# Reading an antibody interface on a YlxR domain

A tyrosine follows two consecutive arginines along one strand of this target, offering an aromatic ring and a hydroxyl group beside a patch of positive charge. The protein is a YlxR domain-containing protein from Eubacteriales, and the binder was an antibody Fv.

Target sequence: MAEKRVPLRMCCVCRRYFPKNELFRVVKTPDGKIFLDDERGKTNGRGAYICKSEQCVAKCAKYKILNRQLGETDEEVYAELKDKI

Starting design: VH: DVQLQESGPSLVKPSQTLSLTCSVTGDSNKYTHWSWIRKFPGNRLEYMGYVIPGENTHYNPSLKSRISITRDTSKNQYYLDLNSVTTEDTATYYCANLNDNYWGQGTLVTVSA VL: DIVLTQSPATLSVTPGNSVSLSCRASQSFEGFIHWYQQKSHESPRLLIKYVDERNSGIPSRFRGRGRGTRFRLSINSVETEDFGMYFCQQFYDDLLTFGGGTKLEIK

All structures and outcomes here were predicted by a model, and none was checked in the lab. Numbering is sequential along each chain, not a standard antibody scheme. Binder residues are labelled VH or VL, and unlabelled residues belong to the target. Each mutant was built on the current lead and compared with it, beginning with the starting design.

## Mutant 1

VH Y50F removed the hydroxyl from a CDR-H2 tyrosine that lay against Y17 and hydrogen-bonded to it. VH P53M replaced a proline grazing L8, and VH N99E changed a CDR-H3 residue whose backbone bonded to R16.

The mutant ranked far lower, and the model could not place it reliably. Although glutamate might seem suited to an arginine neighbour, the combination did not benefit.

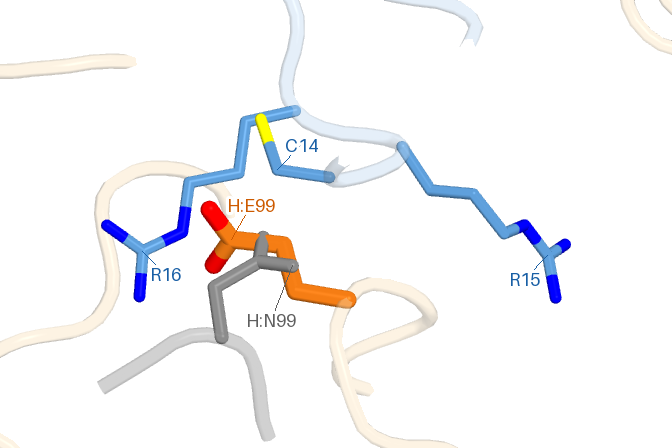
VH N99E near C14, R15 and R16, with the old side chain gray, the new one orange and target residues blue. Dashes in these pictures mark polar contacts in a single prediction; the text goes by what most predictions agree on, which may be fewer bonds.

## Mutant 2

VH Y50F and N99Y altered the same Y17 and R16 contacts. They came with two CDR-H1 mutations: VH K30R, which had brushed E3, and VH Y31R, which had rested on L8 and P19.

The modelled interaction became much weaker, with no dependable structure. Adding arginines near an already basic site may have contributed.

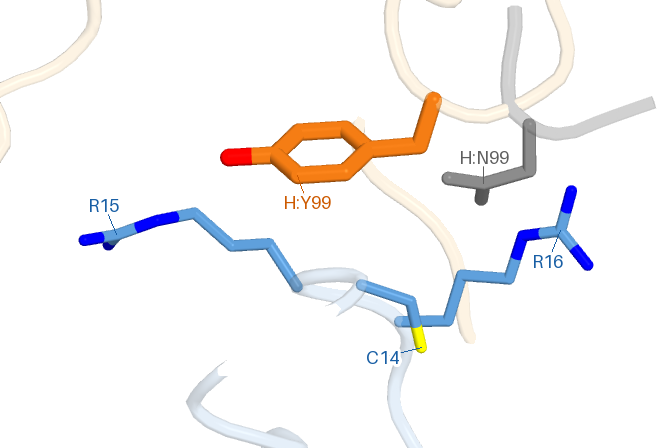
VH N99Y beside C14, R15 and R16.

## Mutant 3

VH Y50W enlarged the ring against Y17. VL E53L removed a CDR-L2 salt bridge to K59, and VL F91L shrank a CDR-L3 residue lying on M10 and R15.

This ranked far below the lead, and its placement was uncertain. Leucine cannot pair with lysine's charge, which was one plausible cost.

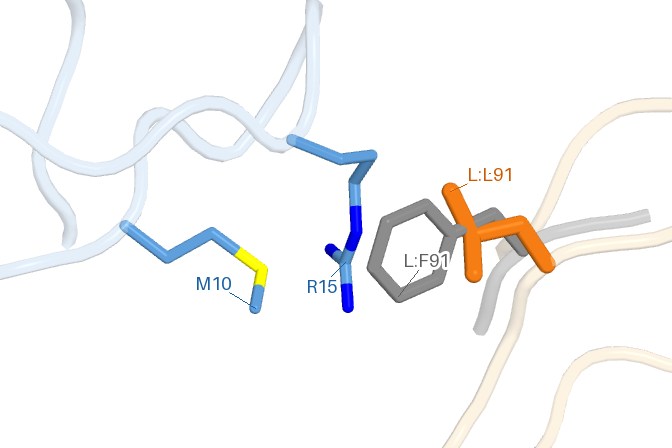
VL F91L overlaid on the lead's pose, near M10 and R15.

## Mutant 4

VH Y50F, facing Y17, was combined with VH P53K at the edge of L8 and VH D100G, which removed the CDR-H3 salt bridge to R16.

Again the ranking fell steeply and no clear arrangement emerged. Trading an acid for glycine while adding a lysine probably worsened the charge match.

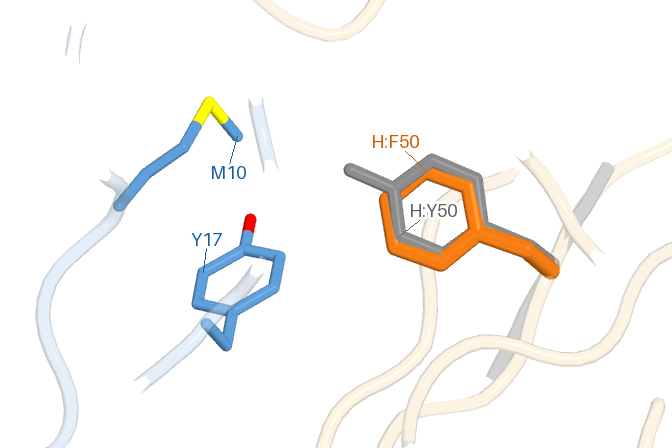
VH Y50F overlaid on the lead's pose, near M10 and Y17.

## Mutant 5

VH N99Y, beside R16, joined three VL mutations. VL E30D shortened a residue touching R68, VL F32V removed a ring covering V13, Y63 and I65, and VL Y50M replaced one against V13 and K59.

The modelled interaction weakened sharply, leaving no trustworthy complex. Losing both rings may have left the hydrophobic patch around V13 poorly covered.

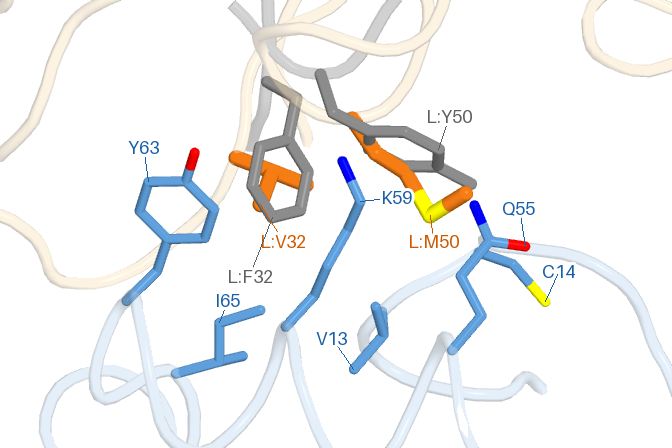
VL Y50M and F32V near V13, K59, Y63 and I65.

## Mutant 6

VH Y31D put an acid where tyrosine had met L8 and P19, while VL E53D shortened the partner of K59.

The pair ranked much lower and could not be positioned with confidence. Aspartate is a poor match for nonpolar neighbours, and it may also have fallen short of the lysine.

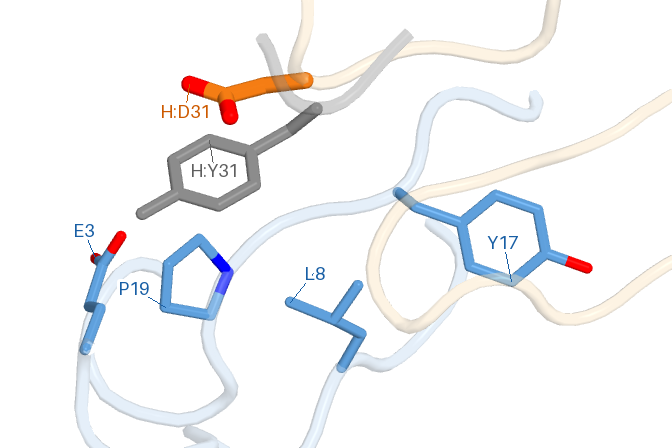
VH Y31D overlaid on the lead's pose, near L8, Y17 and P19.

## Mutant 7

VH I52V trimmed a residue against Y17. VH G54R and N99I changed residues whose backbones bonded to R5 and R16, respectively, and VL D52S altered a hydrogen-bond partner of Y63.

A large drop in rank followed. With no reliable structure, the cause stayed open, though branched isoleucine might have distorted CDR-H3.

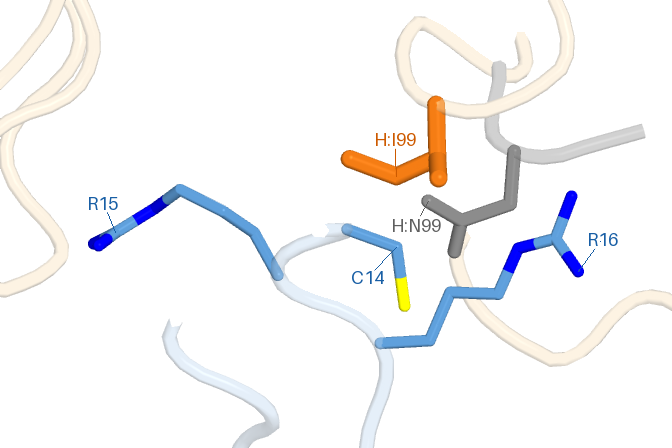
VH N99I beside C14, R15 and R16.

## Mutant 8

VH N29D changed a residue with no lasting contact, VH P53G one grazing L8, and VH G54K the glycine bonded to R5. VL D94N neutralised an acid at the fringe of M10, R15 and Y17.

The modelled interaction was far weaker and its geometry unresolved. Changing an adjacent proline and glycine together could have reshaped CDR-H2.

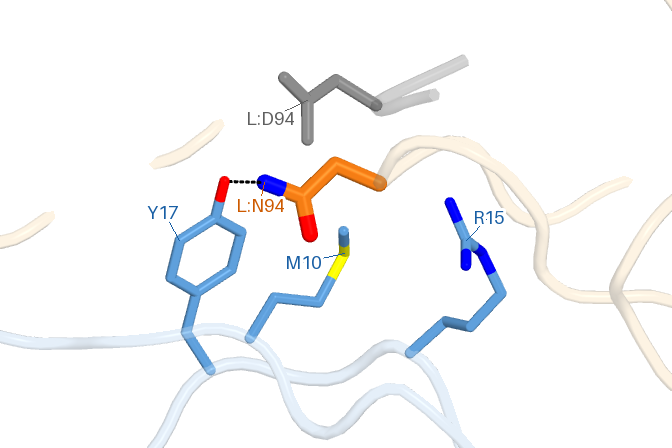
VL D94N near M10, R15 and Y17.

## Mutant 9

VH Y31W and Y50R replaced the tyrosines on L8 and P19 and on Y17. VH P53L and VL Y92W enlarged residues that only skimmed L8 and R15, respectively.

The ranking was essentially unchanged, so the lead stayed. The binder shifted: VH W31 lost steady contact and VH R50 merely brushed Y17, but VH L53 settled on L8. VL W92 met R68 and bonded to R15 through its backbone. Gains apparently offset losses, and neither VH tyrosine was indispensable.

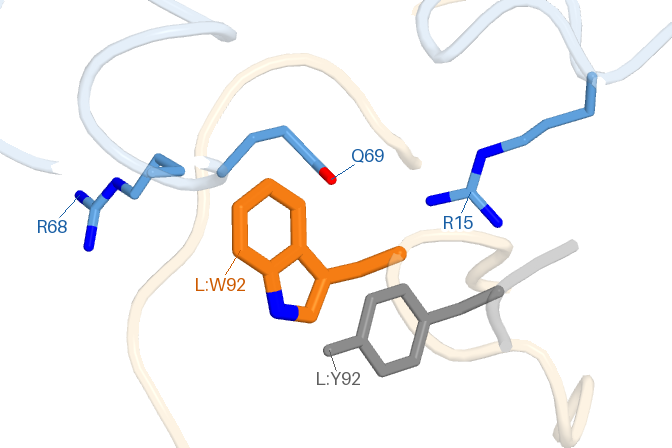
VL Y92W near R15, R68 and Q69.

## Mutant 10

VH H33Q changed a CDR-H1 histidine that lightly touched R15, and VL F29V shrank a CDR-L1 residue at the edge of R68.

The modelled interaction got stronger, and this became the current lead. VH Q33 hydrogen-bonded to the backbone of R15 and lay against Y17. VL V29 made no steady contact, while VL Y92 gained a hold on R68 and some VL packing on V13 and Y63 was lost. Glutamine's flexible amide seemed well suited to an exposed backbone, although it was not tested alone.

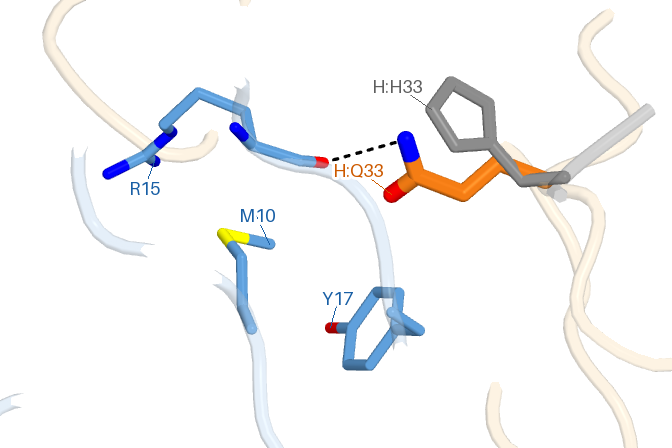
VH H33Q near M10, R15 and Y17.

## Mutant 11

VH Y31R replaced the ring on L8 and P19, and VL F32L reduced the one on V13 and I65. VL E30Y and Y92D changed two residues touching R68, the latter also through a hydrogen bond.

This mutant ranked higher and took over as lead. VL D92 formed a salt bridge with R68 while VL Y30 lay against that arginine, and VL L32 kept I65. VH R31 contacted Y17 and P19, and VH N99 gained bonds to the C14 and R15 backbone. VH Y50 lost Y17, and VH Q33 lost its R15 bond.

Swapping the positions of acid and ring plausibly suited R68, since arginine offers both a charge and a flat face. VH Y31R had also appeared in mutant 2, so its context evidently mattered.

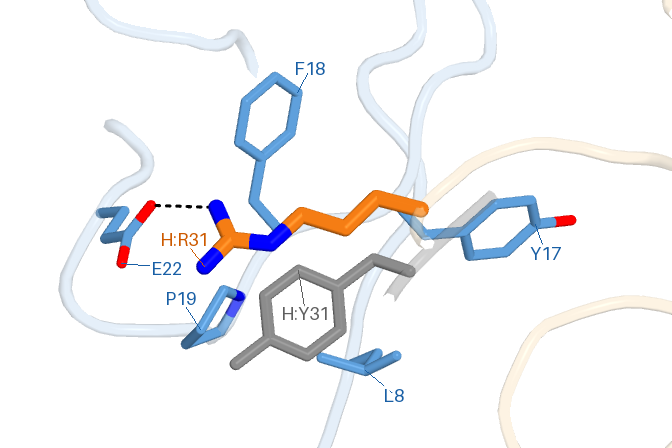
VH Y31R near L8, Y17 and P19.

## Mutant 12

VH I52V and VL Y30F trimmed residues on Y17 and R68. VL Y50T replaced a tyrosine that touched V13 and K59 and hydrogen-bonded to the V13 backbone and, through its own backbone, to Y63.

The mutant ranked far lower. VH V52 and VL F30 kept their partners, but VL T50 reached K59 and Y63 without V13. Bonds from VH N99 and VL F91 to R15 also disappeared. Threonine was probably too short to bridge the helix and the V13 loop.

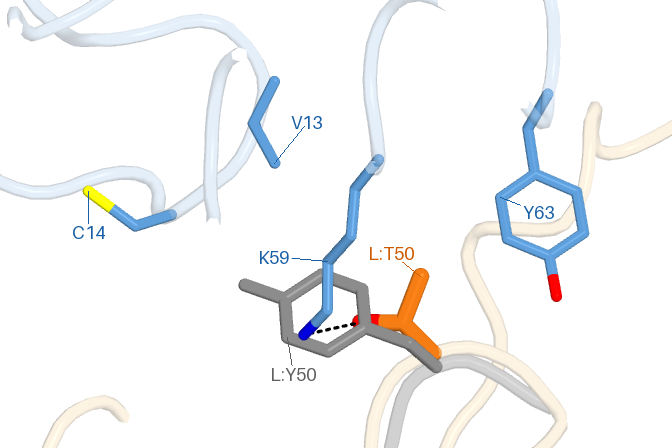
VL Y50T near V13, C14, K59 and Y63.

## Mutant 13

VH D100Y removed the R16 salt bridge. VL Y30H and F91Y changed the rings on R68 and R15, and VL G31Y added bulk where glycine had grazed Y63.

The modelled interaction got much weaker. In a shifted pose, VL Y31 covered V13, Y63 and I65, VL Y91 moved to R16, and VH Y100 bonded to E22. VL H30 only brushed R68, and VH R31 lost Y17 and P19. The new packing apparently could not repay the disrupted contacts.

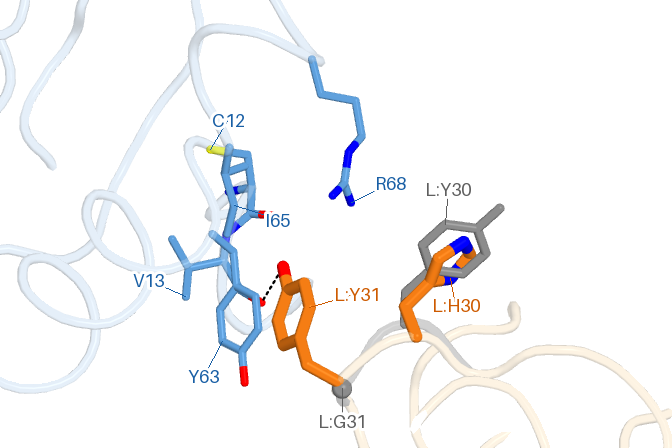
VL G31Y and Y30H near V13, Y63, I65 and R68, with the old binder overlaid on the new pose.

## Mutant 14

VH N99K replaced the asparagine bonded to C14, R15 and R16, and VL G31L enlarged the glycine near Y63.

The ranking dropped a long way, and no reliable complex was predicted. Lysine lacks asparagine's compact amide and could be repelled by the arginines, though crowding at VL 31 was also possible.

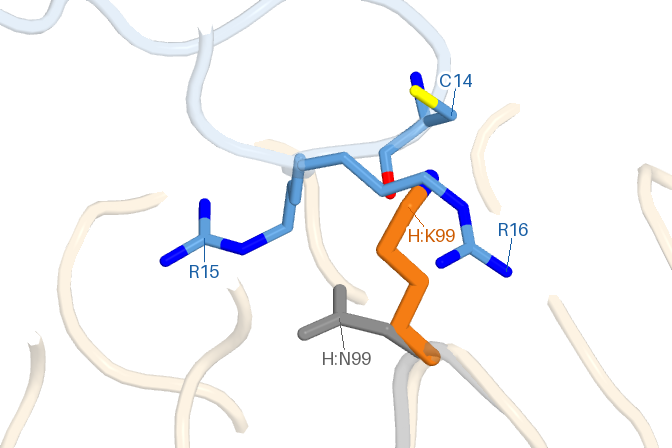
VH N99K overlaid on the lead's pose, near C14, R15 and R16.

## Mutant 15

VL Y30H changed the ring on R68, and VL Y50V the one spanning V13, K59 and Y63. VL E53F and D92L removed the salt bridges to K59 and R68.

The result was a far weaker modelled interaction with no settled placement. Greasy replacements probably left those positive charges without partners.

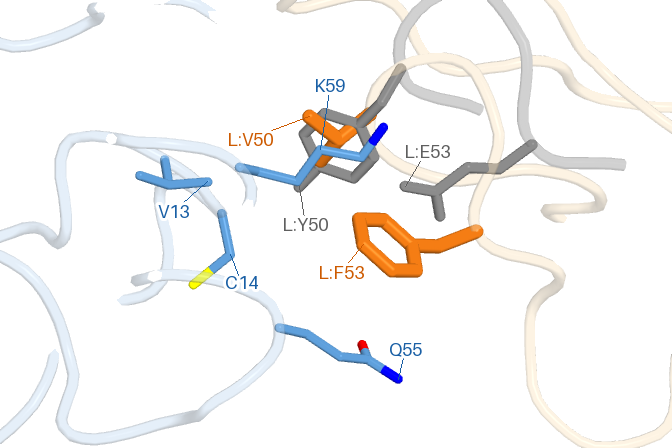
VL Y50V and E53F near V13, C14, Q55 and K59.

## Mutant 16

VH Y50V, G54K and N56I all lay in CDR-H2. In the current lead, the tyrosine only skimmed R15, and the other two residues had no steady contact.

The mutant ranked higher and became the lead. VH V50 and I56 made no lasting contacts, while VH K54 lay against R5 despite their like charges. VH Q33 now bonded to the backbone of both R15 and Y17, VL D92 added a bond to R15, and VH R31 lost Y17 and P19. The mutated residues' own contacts did not explain the gain, but removing the tyrosine may have given VH Q33 room.

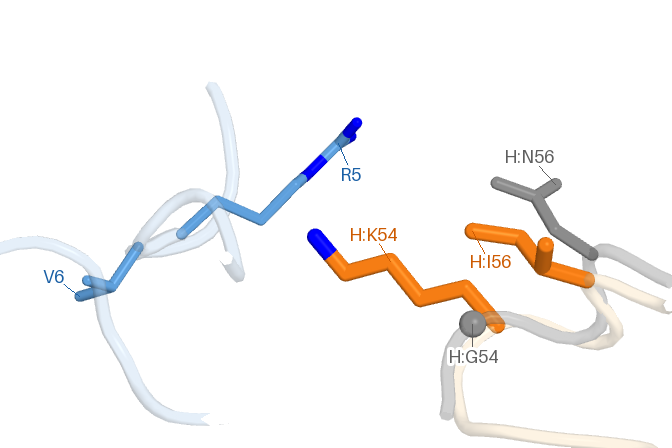
VH G54K and N56I near R5 and V6.

## Mutant 17

VH Q33E turned the amide bonded to R15 and Y17 into an acid. VL L32N put a polar group against V13 and I65, VL Y50M replaced the ring on V13 and K59, and VL E53D shortened the K59 partner.

This ranked far lower, without a credible structure. Glutamate cannot donate hydrogen bonds as glutamine does, and asparagine suits a hydrophobic patch poorly, so either could have contributed.

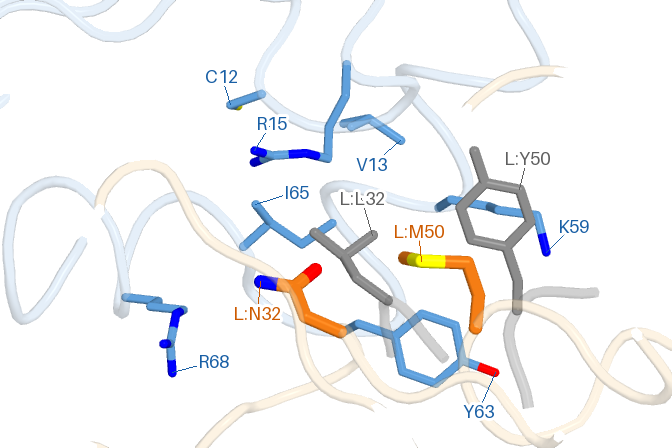
VL Y50M and L32N near V13, K59, Y63 and I65.

## Mutant 18

VH K54Y changed the residue on R5, and VH N99K the one bonded to C14 and R16. VL Y30K replaced the ring on R68, and VL D94G removed an acid at the edge of R15.

The modelled interaction weakened greatly, and the binder's position was uncertain. Lysines facing R16 and R68 may have brought repulsion.

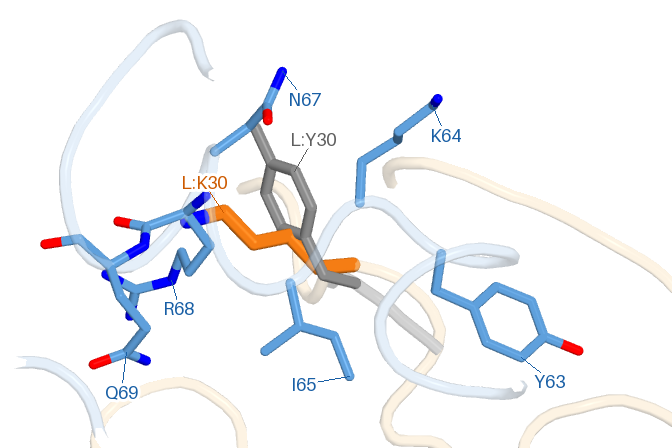
VL Y30K overlaid on the lead's pose, near Y63, I65 and R68.

## What this target wants

Mutant 16 was the best design overall, ranking far above the start with a confidently predicted interface. It carried VH Y31R, H33Q, Y50V, G54K and N56I, plus VL F29V, E30Y, F32L and Y92D.

Final design: VH: DVQLQESGPSLVKPSQTLSLTCSVTGDSNKRTQWSWIRKFPGNRLEYMGVVIPKEITHYNPSLKSRISITRDTSKNQYYLDLNSVTTEDTATYYCANLNDNYWGQGTLVTVSA VL: DIVLTQSPATLSVTPGNSVSLSCRASQSVYGLIHWYQQKSHESPRLLIKYVDERNSGIPSRFRGRGRGTRFRLSINSVETEDFGMYFCQQFDDDLLTFGGGTKLEIK

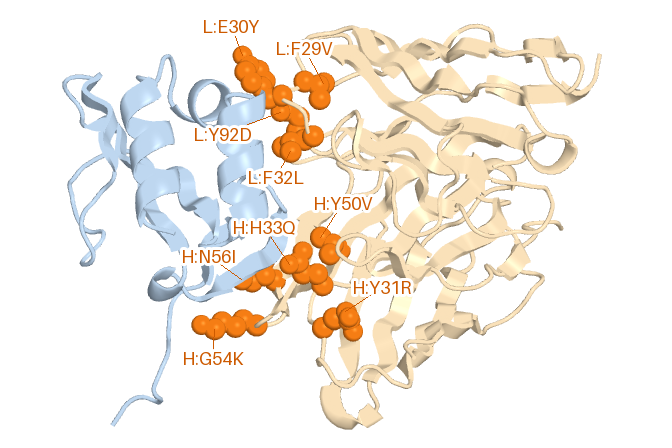
The final complex, with the target pale blue, the binder pale orange and side chains that differ from the start as orange spheres.

Because mutations always came in groups, the lessons for individual positions are inferences. The predictions favored amides at VH Q33 and N99 to hydrogen-bond with the backbone from C14 to Y17. They also favored acids opposite the basic side chains: VH D100 for R16, VL D52 for K62, VL E53 for K59 and VL D92 for R68.

For packing, they favored rings at VL Y50 against V13 and K59, VL Y30 against R68 and VL F91 against R15. Nonpolar side chains suited VL L32, on V13 and I65, and VH I52, on Y17. VH 50 did not need a ring.

The predictions argued against replacing VH N99, VH D100, VL Y50 or VL E53, since every mutant that did so ranked far lower. Bulk at VL G31 and lysines facing R16 or R68 also looked best avoided, although a positive charge was tolerated at VH 54, beside R5.